Interviewer: The target is head decoration protein: MTYVEELQGVHYDELIGGTAVTPIIKNVTLSGVTKDTDLARGTLLALAPTTGKYSVLVKPTGTANDTMIAKAVLAKAVHQDGSGDLVVPVYIAGMFNREKLIVPAEDTVEVHEEELRDVGIYLTSVKA

The starting minibinder is: QSIEEIIADLTDMYMRLFKKYLEALAELIKFRKESGDYSGDAKEDIAITNLMAAIADDMGEVKQQIMGAVNMLQ

Predicted complex (target, then binder):
């Protein structure tokens, strides 16, 4: 891939997967992101209901934890320059292609599908 | 679902996204007026413009789908 091809091949993102549910997007507080971390559009996020702050989804383990439950999708890539909270746009509802969602290492989007549905986030497939 | 119905659904979605874009723009104007800061460098300004950019990207994706569906009528 040459430099010219990268510029012409701009970051194409086919995240929206359907029209039955219009995406609901809002700015939220994202906490716990360490300095020099890059998060991509489509990253699944969890919500701490007591603080109202979002965090990067953590792979489910045997002990239930609010950080292991997906509640939102990051709508725009973000870079953490510092160590504090970020204000970022996220989807809290909509229809999104499962192939474009980003989960933690050794996790799968299928593990989170029902909890996403419970908040109004519905998964589709690029393959249709 | 007919191609005409698909186009109508996509157009409705585009218009709903455009409404959200305009709401964010109104928030940006309000912030700049109340703060007196038109530099674009404030954290609040950047957050709102990032939100607007995300909505605009979604609108672009939907517009491409509309154009594809219209071409299917040909």
């Amino acid at each position: 891939m040459t430099y010219v091809e990268e510029l012409q091949g701009v970051h194409y993102d086919e995240l929206i997967g359907g029209t039955a549910v219009t995406p609901i997007i809002k700015n939220v507080t994202l906490s716990g992101v360490t300095k020099d971390t890059d998060l991509a559009r489509g990253t699944l996020l969890a919500l701490a209901p007591t603080t109202g702050k979002y965090s990067v989804l953590v792979k489910p383990t045997g002990t239930a934890n609010d950080t292991m439950i997906a509640k939102a999708v990051l709508a725009k890539a973000v870079h953490q320059d510092g160590s504090g909270d970020l204000v970022v746009p996220v989807y809290i509802a909509g229809m999104f292609n499962r192939e474009k969602l980003i989960v933690p290492a050794e996790d799968t989007v299928e593990v989170h599908e029902e909890e996403l549905r419970d908040v109004g986030i519905y998964l589709t497939s690029v393959k249709a | 679902q007919s191609i005409e119905e698909i186009i109508a659904d996509l157009t409705d979605m585009y218009m709903r996204l455009f409404k959200k874009y305009l709401e964010a723009l109104a928030e940006l104007i309000k912030f700049r007026k109340e703060s007196g800061d038109y530099s674009g460098d404030a954290k609040e300004d950047i957050a709102i413009t990032n939100l607007m950019a995300a909505i605009a990207d979604d609108m672009g994706e939907v517009k491409q789908q509309i154009m594809g569906a219209v071409n299917m009528l040909q």

Designer: Every structure and binding outcome here is a computer prediction, not a measurement.

Interviewer: What does p.Asp58Thr do to the binder?

Designer: Its predicted effect is strongly positive, and it becomes the baseline. On helix 2, Asp58 forms a salt bridge with target Arg41. Threonine gives that up but keeps the contact with target Ile16 and the hydrogen bond to Tyr91, adding contacts with Pro23 and Ile25. This largely nonpolar patch seems to prefer a compact, uncharged side chain.

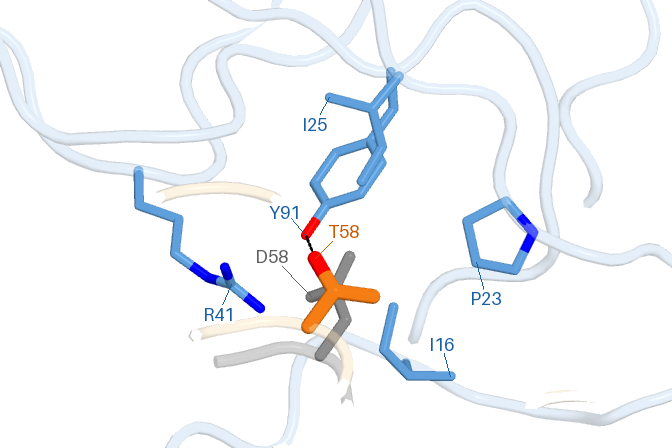
Here p.Asp58Thr appears with the old side chain gray, the new one orange, and target Ile16, Pro23, Ile25, Arg41 and Tyr91 blue. Each close-up shows one of several predicted models, with close polar atoms joined by dashes; the description keeps to bonds found in a majority of the models.

Interviewer: And p.Asp9Pro, on helix 1?

Designer: The predicted effect is strongly negative. Both residues touch target Thr19, so that contact explains little. Proline lacks a backbone amide hydrogen and may disrupt the helix.

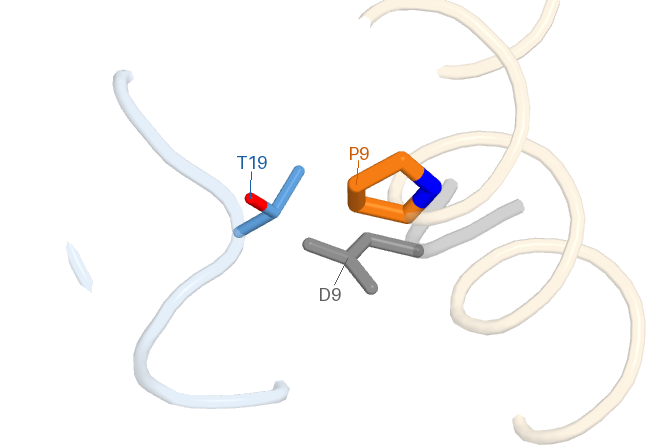
The change p.Asp9Pro is shown with target Thr19.

Interviewer: What about p.Ala54Glu, on helix 2?

Designer: It has a large negative predicted effect. Alanine nestles against target Ala75 and Pro89, whereas glutamate only grazes Ile24, Ile25 and Lys26. The binder shifts and its helix 1 contacts rearrange, suggesting that the longer, charged side chain fits poorly.

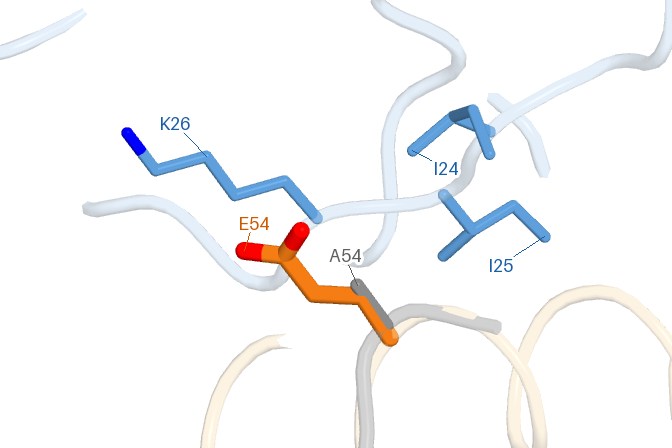
Target Ile24, Ile25 and Lys26 accompany p.Ala54Glu, with the old binder overlaid on the new pose.

Interviewer: How does p.Gln65Tyr fare?

Designer: The prediction is strongly negative. Gln65, on helix 2, hydrogen-bonds to the backbone of target Ile16. A bulky ring may be unable to replace that bond, though the variant cannot be placed reliably enough to tell.

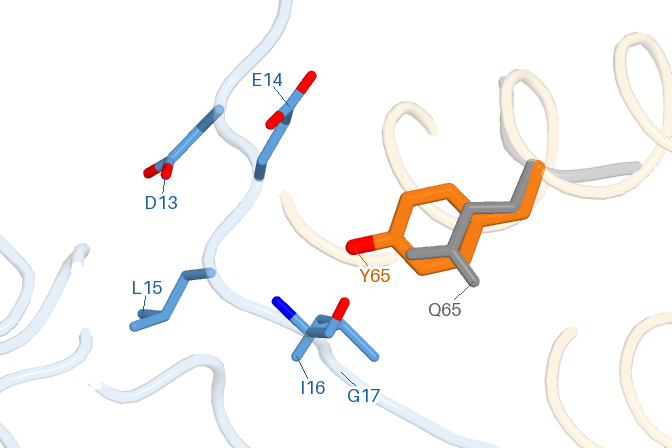
Overlaid on the earlier pose, p.Gln65Tyr appears with target Asp13 through Gly17.

Interviewer: And p.Leu51Gln?

Designer: Its predicted effect is heavily negative. Leu51, on helix 2, lies against target Ile25 and Lys26. Glutamine offers a hydrogen bond to the Ile25 backbone instead, apparently a poor exchange for nonpolar packing.

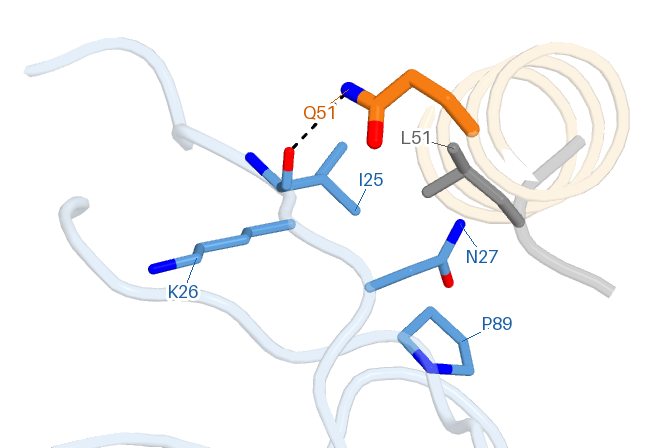
The change p.Leu51Gln is shown with target Ile25, Lys26, Asn27 and Pro89.

Interviewer: What happens with p.Ala54Val?

Designer: The predicted effect is negative. Valine keeps target Ala75 and Pro89 and also reaches Ile25 and Lys76. But the binder moves, separating its Asp9, Ala53 and Thr58 from target Thr19, Lys76 and Ile16, respectively. Even modest bulk seems to push it out of place.

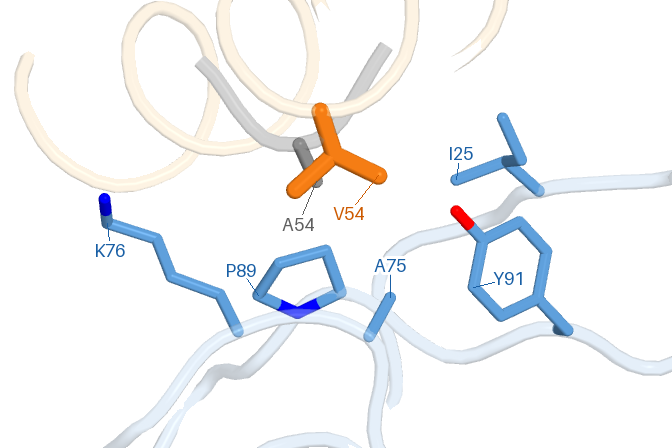
Target Ile25, Ala75, Lys76, Pro89 and Tyr91 accompany p.Ala54Val.

Interviewer: What about p.Leu51Arg?

Designer: That prediction is strongly negative. Arginine still touches target Ile25 but trades Lys26 for Asn27. Its charge probably suits this spot poorly, beside an isoleucine and a lysine.

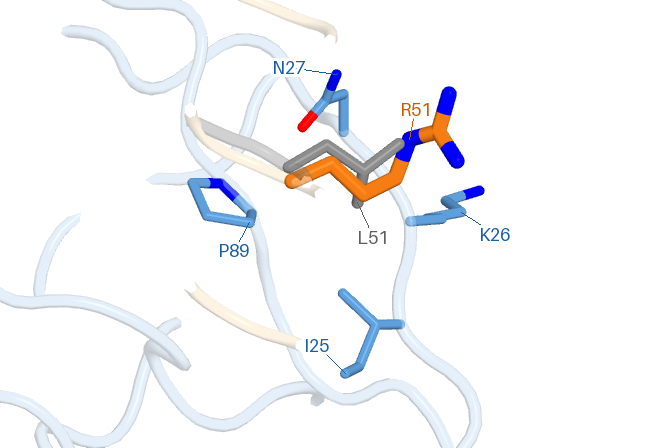
The change p.Leu51Arg is shown with target Ile25, Lys26, Asn27 and Pro89.

Interviewer: And p.Ala47Val?

Designer: It has a negative predicted effect. This helix 2 position keeps its backbone hydrogen bond to target Asn27 and its contact with Val87. Valine also leans on Asn27, while binder Thr58 loses target Ile25, so the extra bulk may disturb packing farther along.

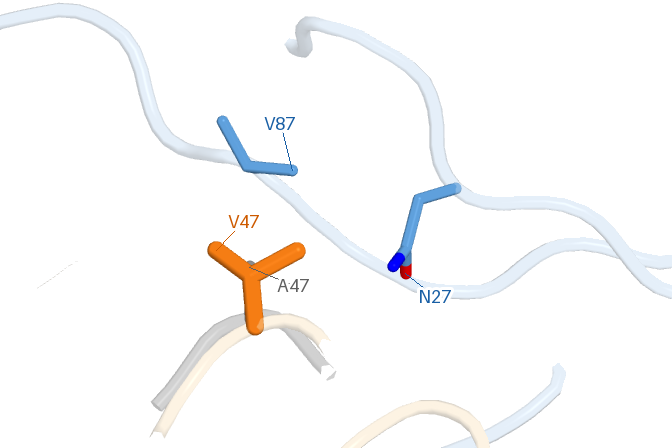
Target Asn27 and Val87 accompany p.Ala47Val.

Interviewer: How does p.Leu51Ile fare?

Designer: The prediction is negative, though less so than for glutamine or arginine. Isoleucine retains target Ile25 and Lys26 and adds Asn27 and Pro89, but binder Thr58 loses target Ile25. Staying nonpolar seems to help, while branching near the backbone may fit less well.

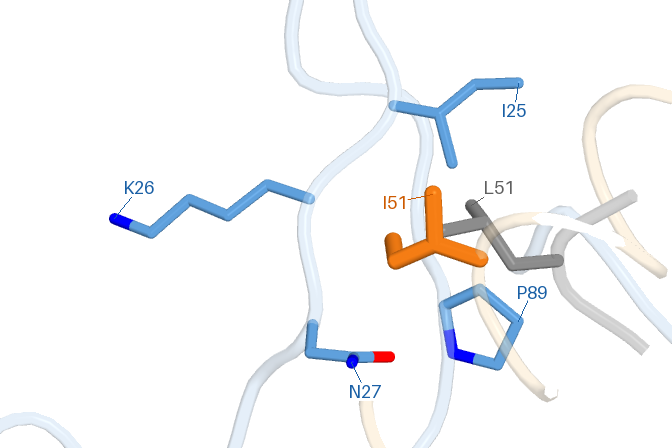
The change p.Leu51Ile is shown with target Ile25, Lys26, Asn27 and Pro89.

Interviewer: What does p.Glu61Lys do?

Designer: Its predicted effect is strongly negative. Despite the like charge of nearby target Asp13, this helix 2 glutamate lies along target residues 13 to 16, hydrogen-bonds to the Leu15 and Ile16 backbone, and pairs with Arg41. Lysine cannot accept those bonds and would probably repel the arginine. The variant has no dependable placement.

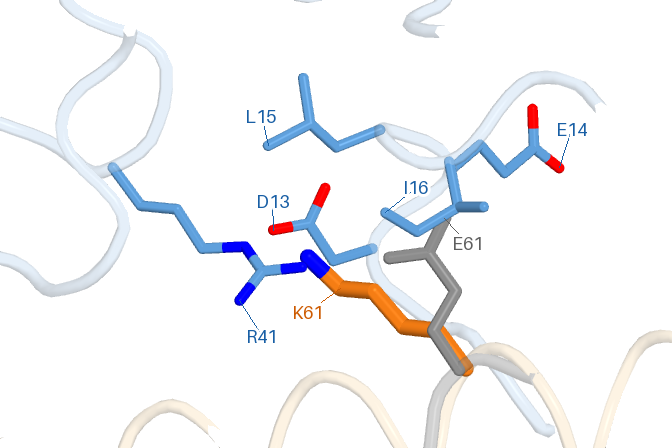
Overlaid on the earlier pose, p.Glu61Lys appears with target Asp13 through Ile16 and Arg41.

Interviewer: And p.Thr58Met/p.Gln64Ile?

Designer: Together they have a large negative predicted effect. In the baseline, Thr58 hydrogen-bonds to target Tyr91, and Gln64, also on helix 2, touches target Tyr12. Both replacements remove polar groups, but the binder's position becomes uncertain, and neither change can be blamed alone.

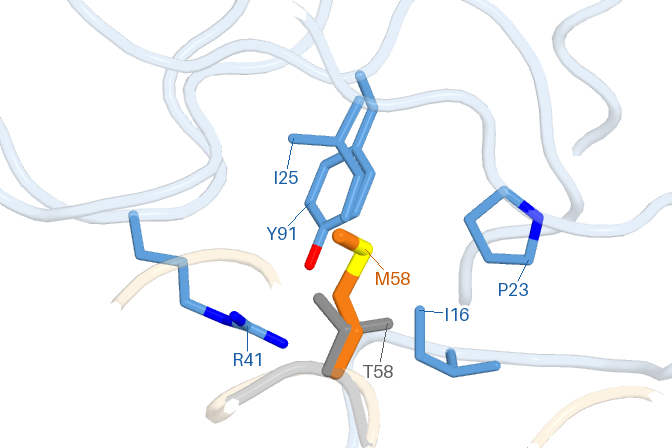
Overlaid on the earlier pose, p.Thr58Met appears with target Ile16, Pro23, Ile25, Arg41 and Tyr91.

Interviewer: What about p.Asp9Asn/p.Met13Gln?

Designer: The predicted effect is strongly negative. The binder shifts, and its residue 9 lets go of target Thr19. Met13, on helix 1, covers target Thr19, Thr22 and Pro23; glutamine gains a hydrogen bond to the Thr19 backbone but loses Pro23. Either change could be responsible.

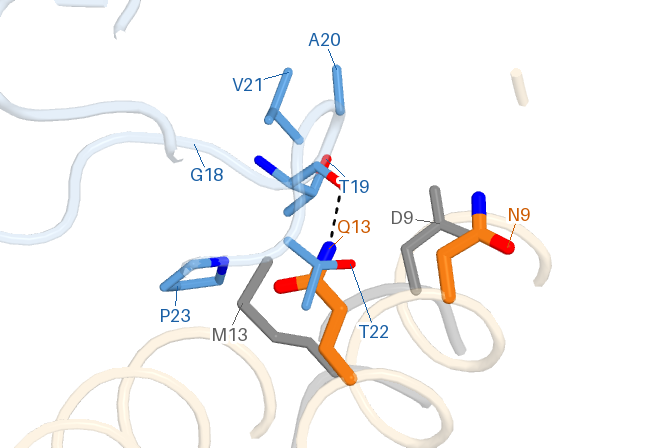
Target Gly18 through Pro23 accompany p.Asp9Asn/p.Met13Gln.

Interviewer: How does p.Asp9Leu fare?

Designer: The prediction comes out heavily negative. Leucine loses target Thr19 without finding a lasting partner, and the binder shifts. With proline also unfavorable, aspartate seems preferred, although its modest contact does not explain why.

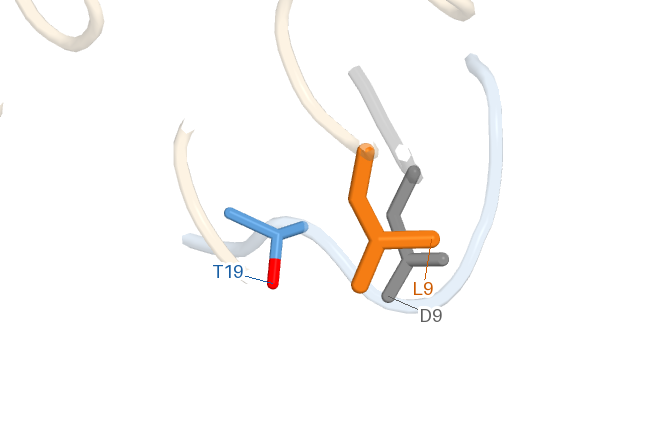
The change p.Asp9Leu is shown with target Thr19.

Interviewer: And p.Ala53Glu/p.Gln64Arg?

Designer: The predicted effect is positive, and both join Thr58 in the baseline. On helix 2, Glu53 keeps alanine's contact with target Lys76 and adds a salt bridge to it. Arg64 exchanges contact with target Tyr12 for a salt bridge to Glu14. Complementary charges plausibly help, but the contributions cannot be separated.

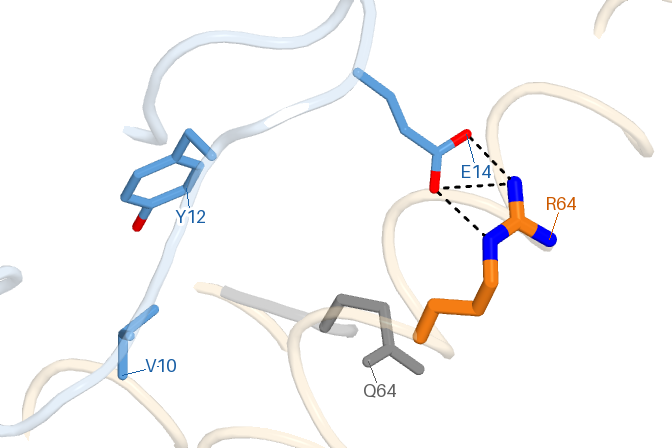
Target Val10, Tyr12 and Glu14 accompany p.Gln64Arg.

Interviewer: What does p.Glu61Lys do on this baseline?

Designer: Again the predicted effect is strongly negative. Binder Glu61 now sits near the like charge of target Glu14, which might seem to invite lysine. Yet the variant cannot be placed with confidence, suggesting that glutamate's bonds to the target backbone and Arg41 matter more.

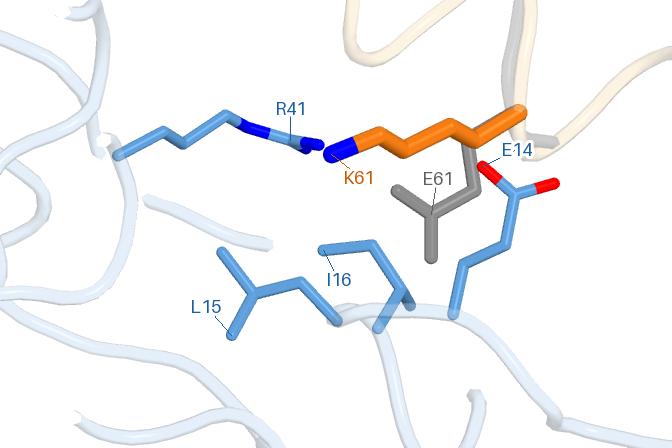
Overlaid on the earlier pose, p.Glu61Lys appears with target Glu14, Leu15, Ile16 and Arg41.

Interviewer: What about p.Lys20Gln?

Designer: It has a positive predicted effect and enters the baseline. Lys20, on helix 1, has no consistent partner, whereas glutamine hydrogen-bonds to the backbone of target Pro23 and Ile25. Its amide can both donate and accept, which likely suits that stretch. Meanwhile, binder Thr58 trades target Ile25 for Pro23, and binder Glu53 keeps only its salt bridge to target Lys76.

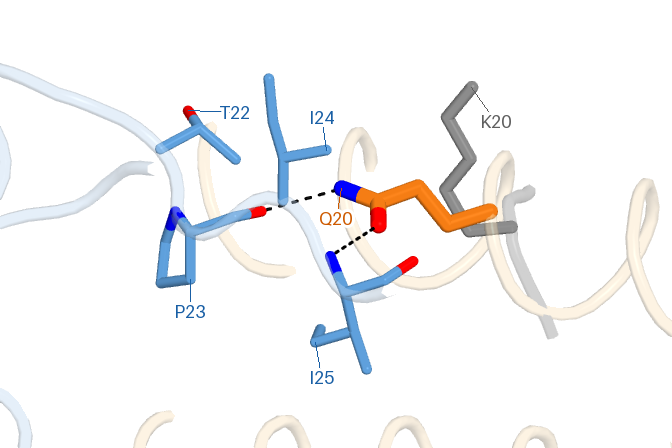
The change p.Lys20Gln is shown with target Thr22 through Ile25.

Interviewer: And p.Asp9Asn/p.Ala54Glu?

Designer: The prediction is strongly negative, so the baseline stands. Asn9 still touches target Thr19. Glu54 keeps target Ala75 and Pro89, reaches Lys76 and forms a salt bridge with Arg41, while binder Glu61 loses packing against target Leu15. Crowding at position 54 would fit the earlier variants there, though Asn9 may contribute.

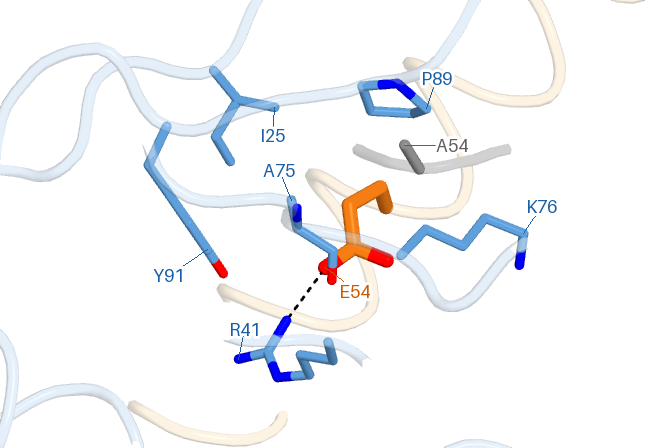
Target Ile25, Arg41, Ala75, Lys76, Pro89 and Tyr91 accompany p.Ala54Glu.

Interviewer: Which variant ranks best overall?

Designer: The one carrying p.Lys20Gln/p.Ala53Glu/p.Asp58Thr/p.Gln64Arg. Against the start, the predicted effect is strongly positive, and the interface is confidently modelled.

Its sequence is: QSIEEIIADLTDMYMRLFKQYLEALAELIKFRKESGDYSGDAKEDIAITNLMEAIADTMGEVKRQIMGAVNMLQ

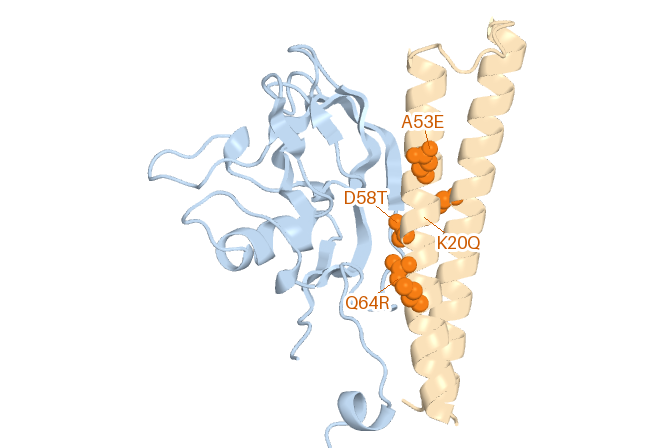
The whole final complex shows the target in pale blue and the binder in pale orange, with side chains that differ from the start as orange spheres.

Interviewer: What does this target want from a binder?

Designer: The predictions favor a close-fitting helix 2: small alanines at 47 and 54 against target Val87, Ala75 and Pro89, leucine at 51 against target Ile25, and compact, neutral threonine at 58 bonding to target Tyr91. Helix 1 adds Asp9 and Met13 along the target's Thr19 loop.

They also favor polar side chains that bond to the target's backbone, namely binder Gln20, Glu61 and Gln65. Glu61 additionally pairs with target Arg41, while binder Glu53 and Arg64, favored together, meet target Lys76 and Glu14.

They disfavor extra bulk at binder positions 47 and 54, polar residues or isoleucine at 51, aspartate at 58, lysine at 61, tyrosine at 65, and proline or leucine at 9.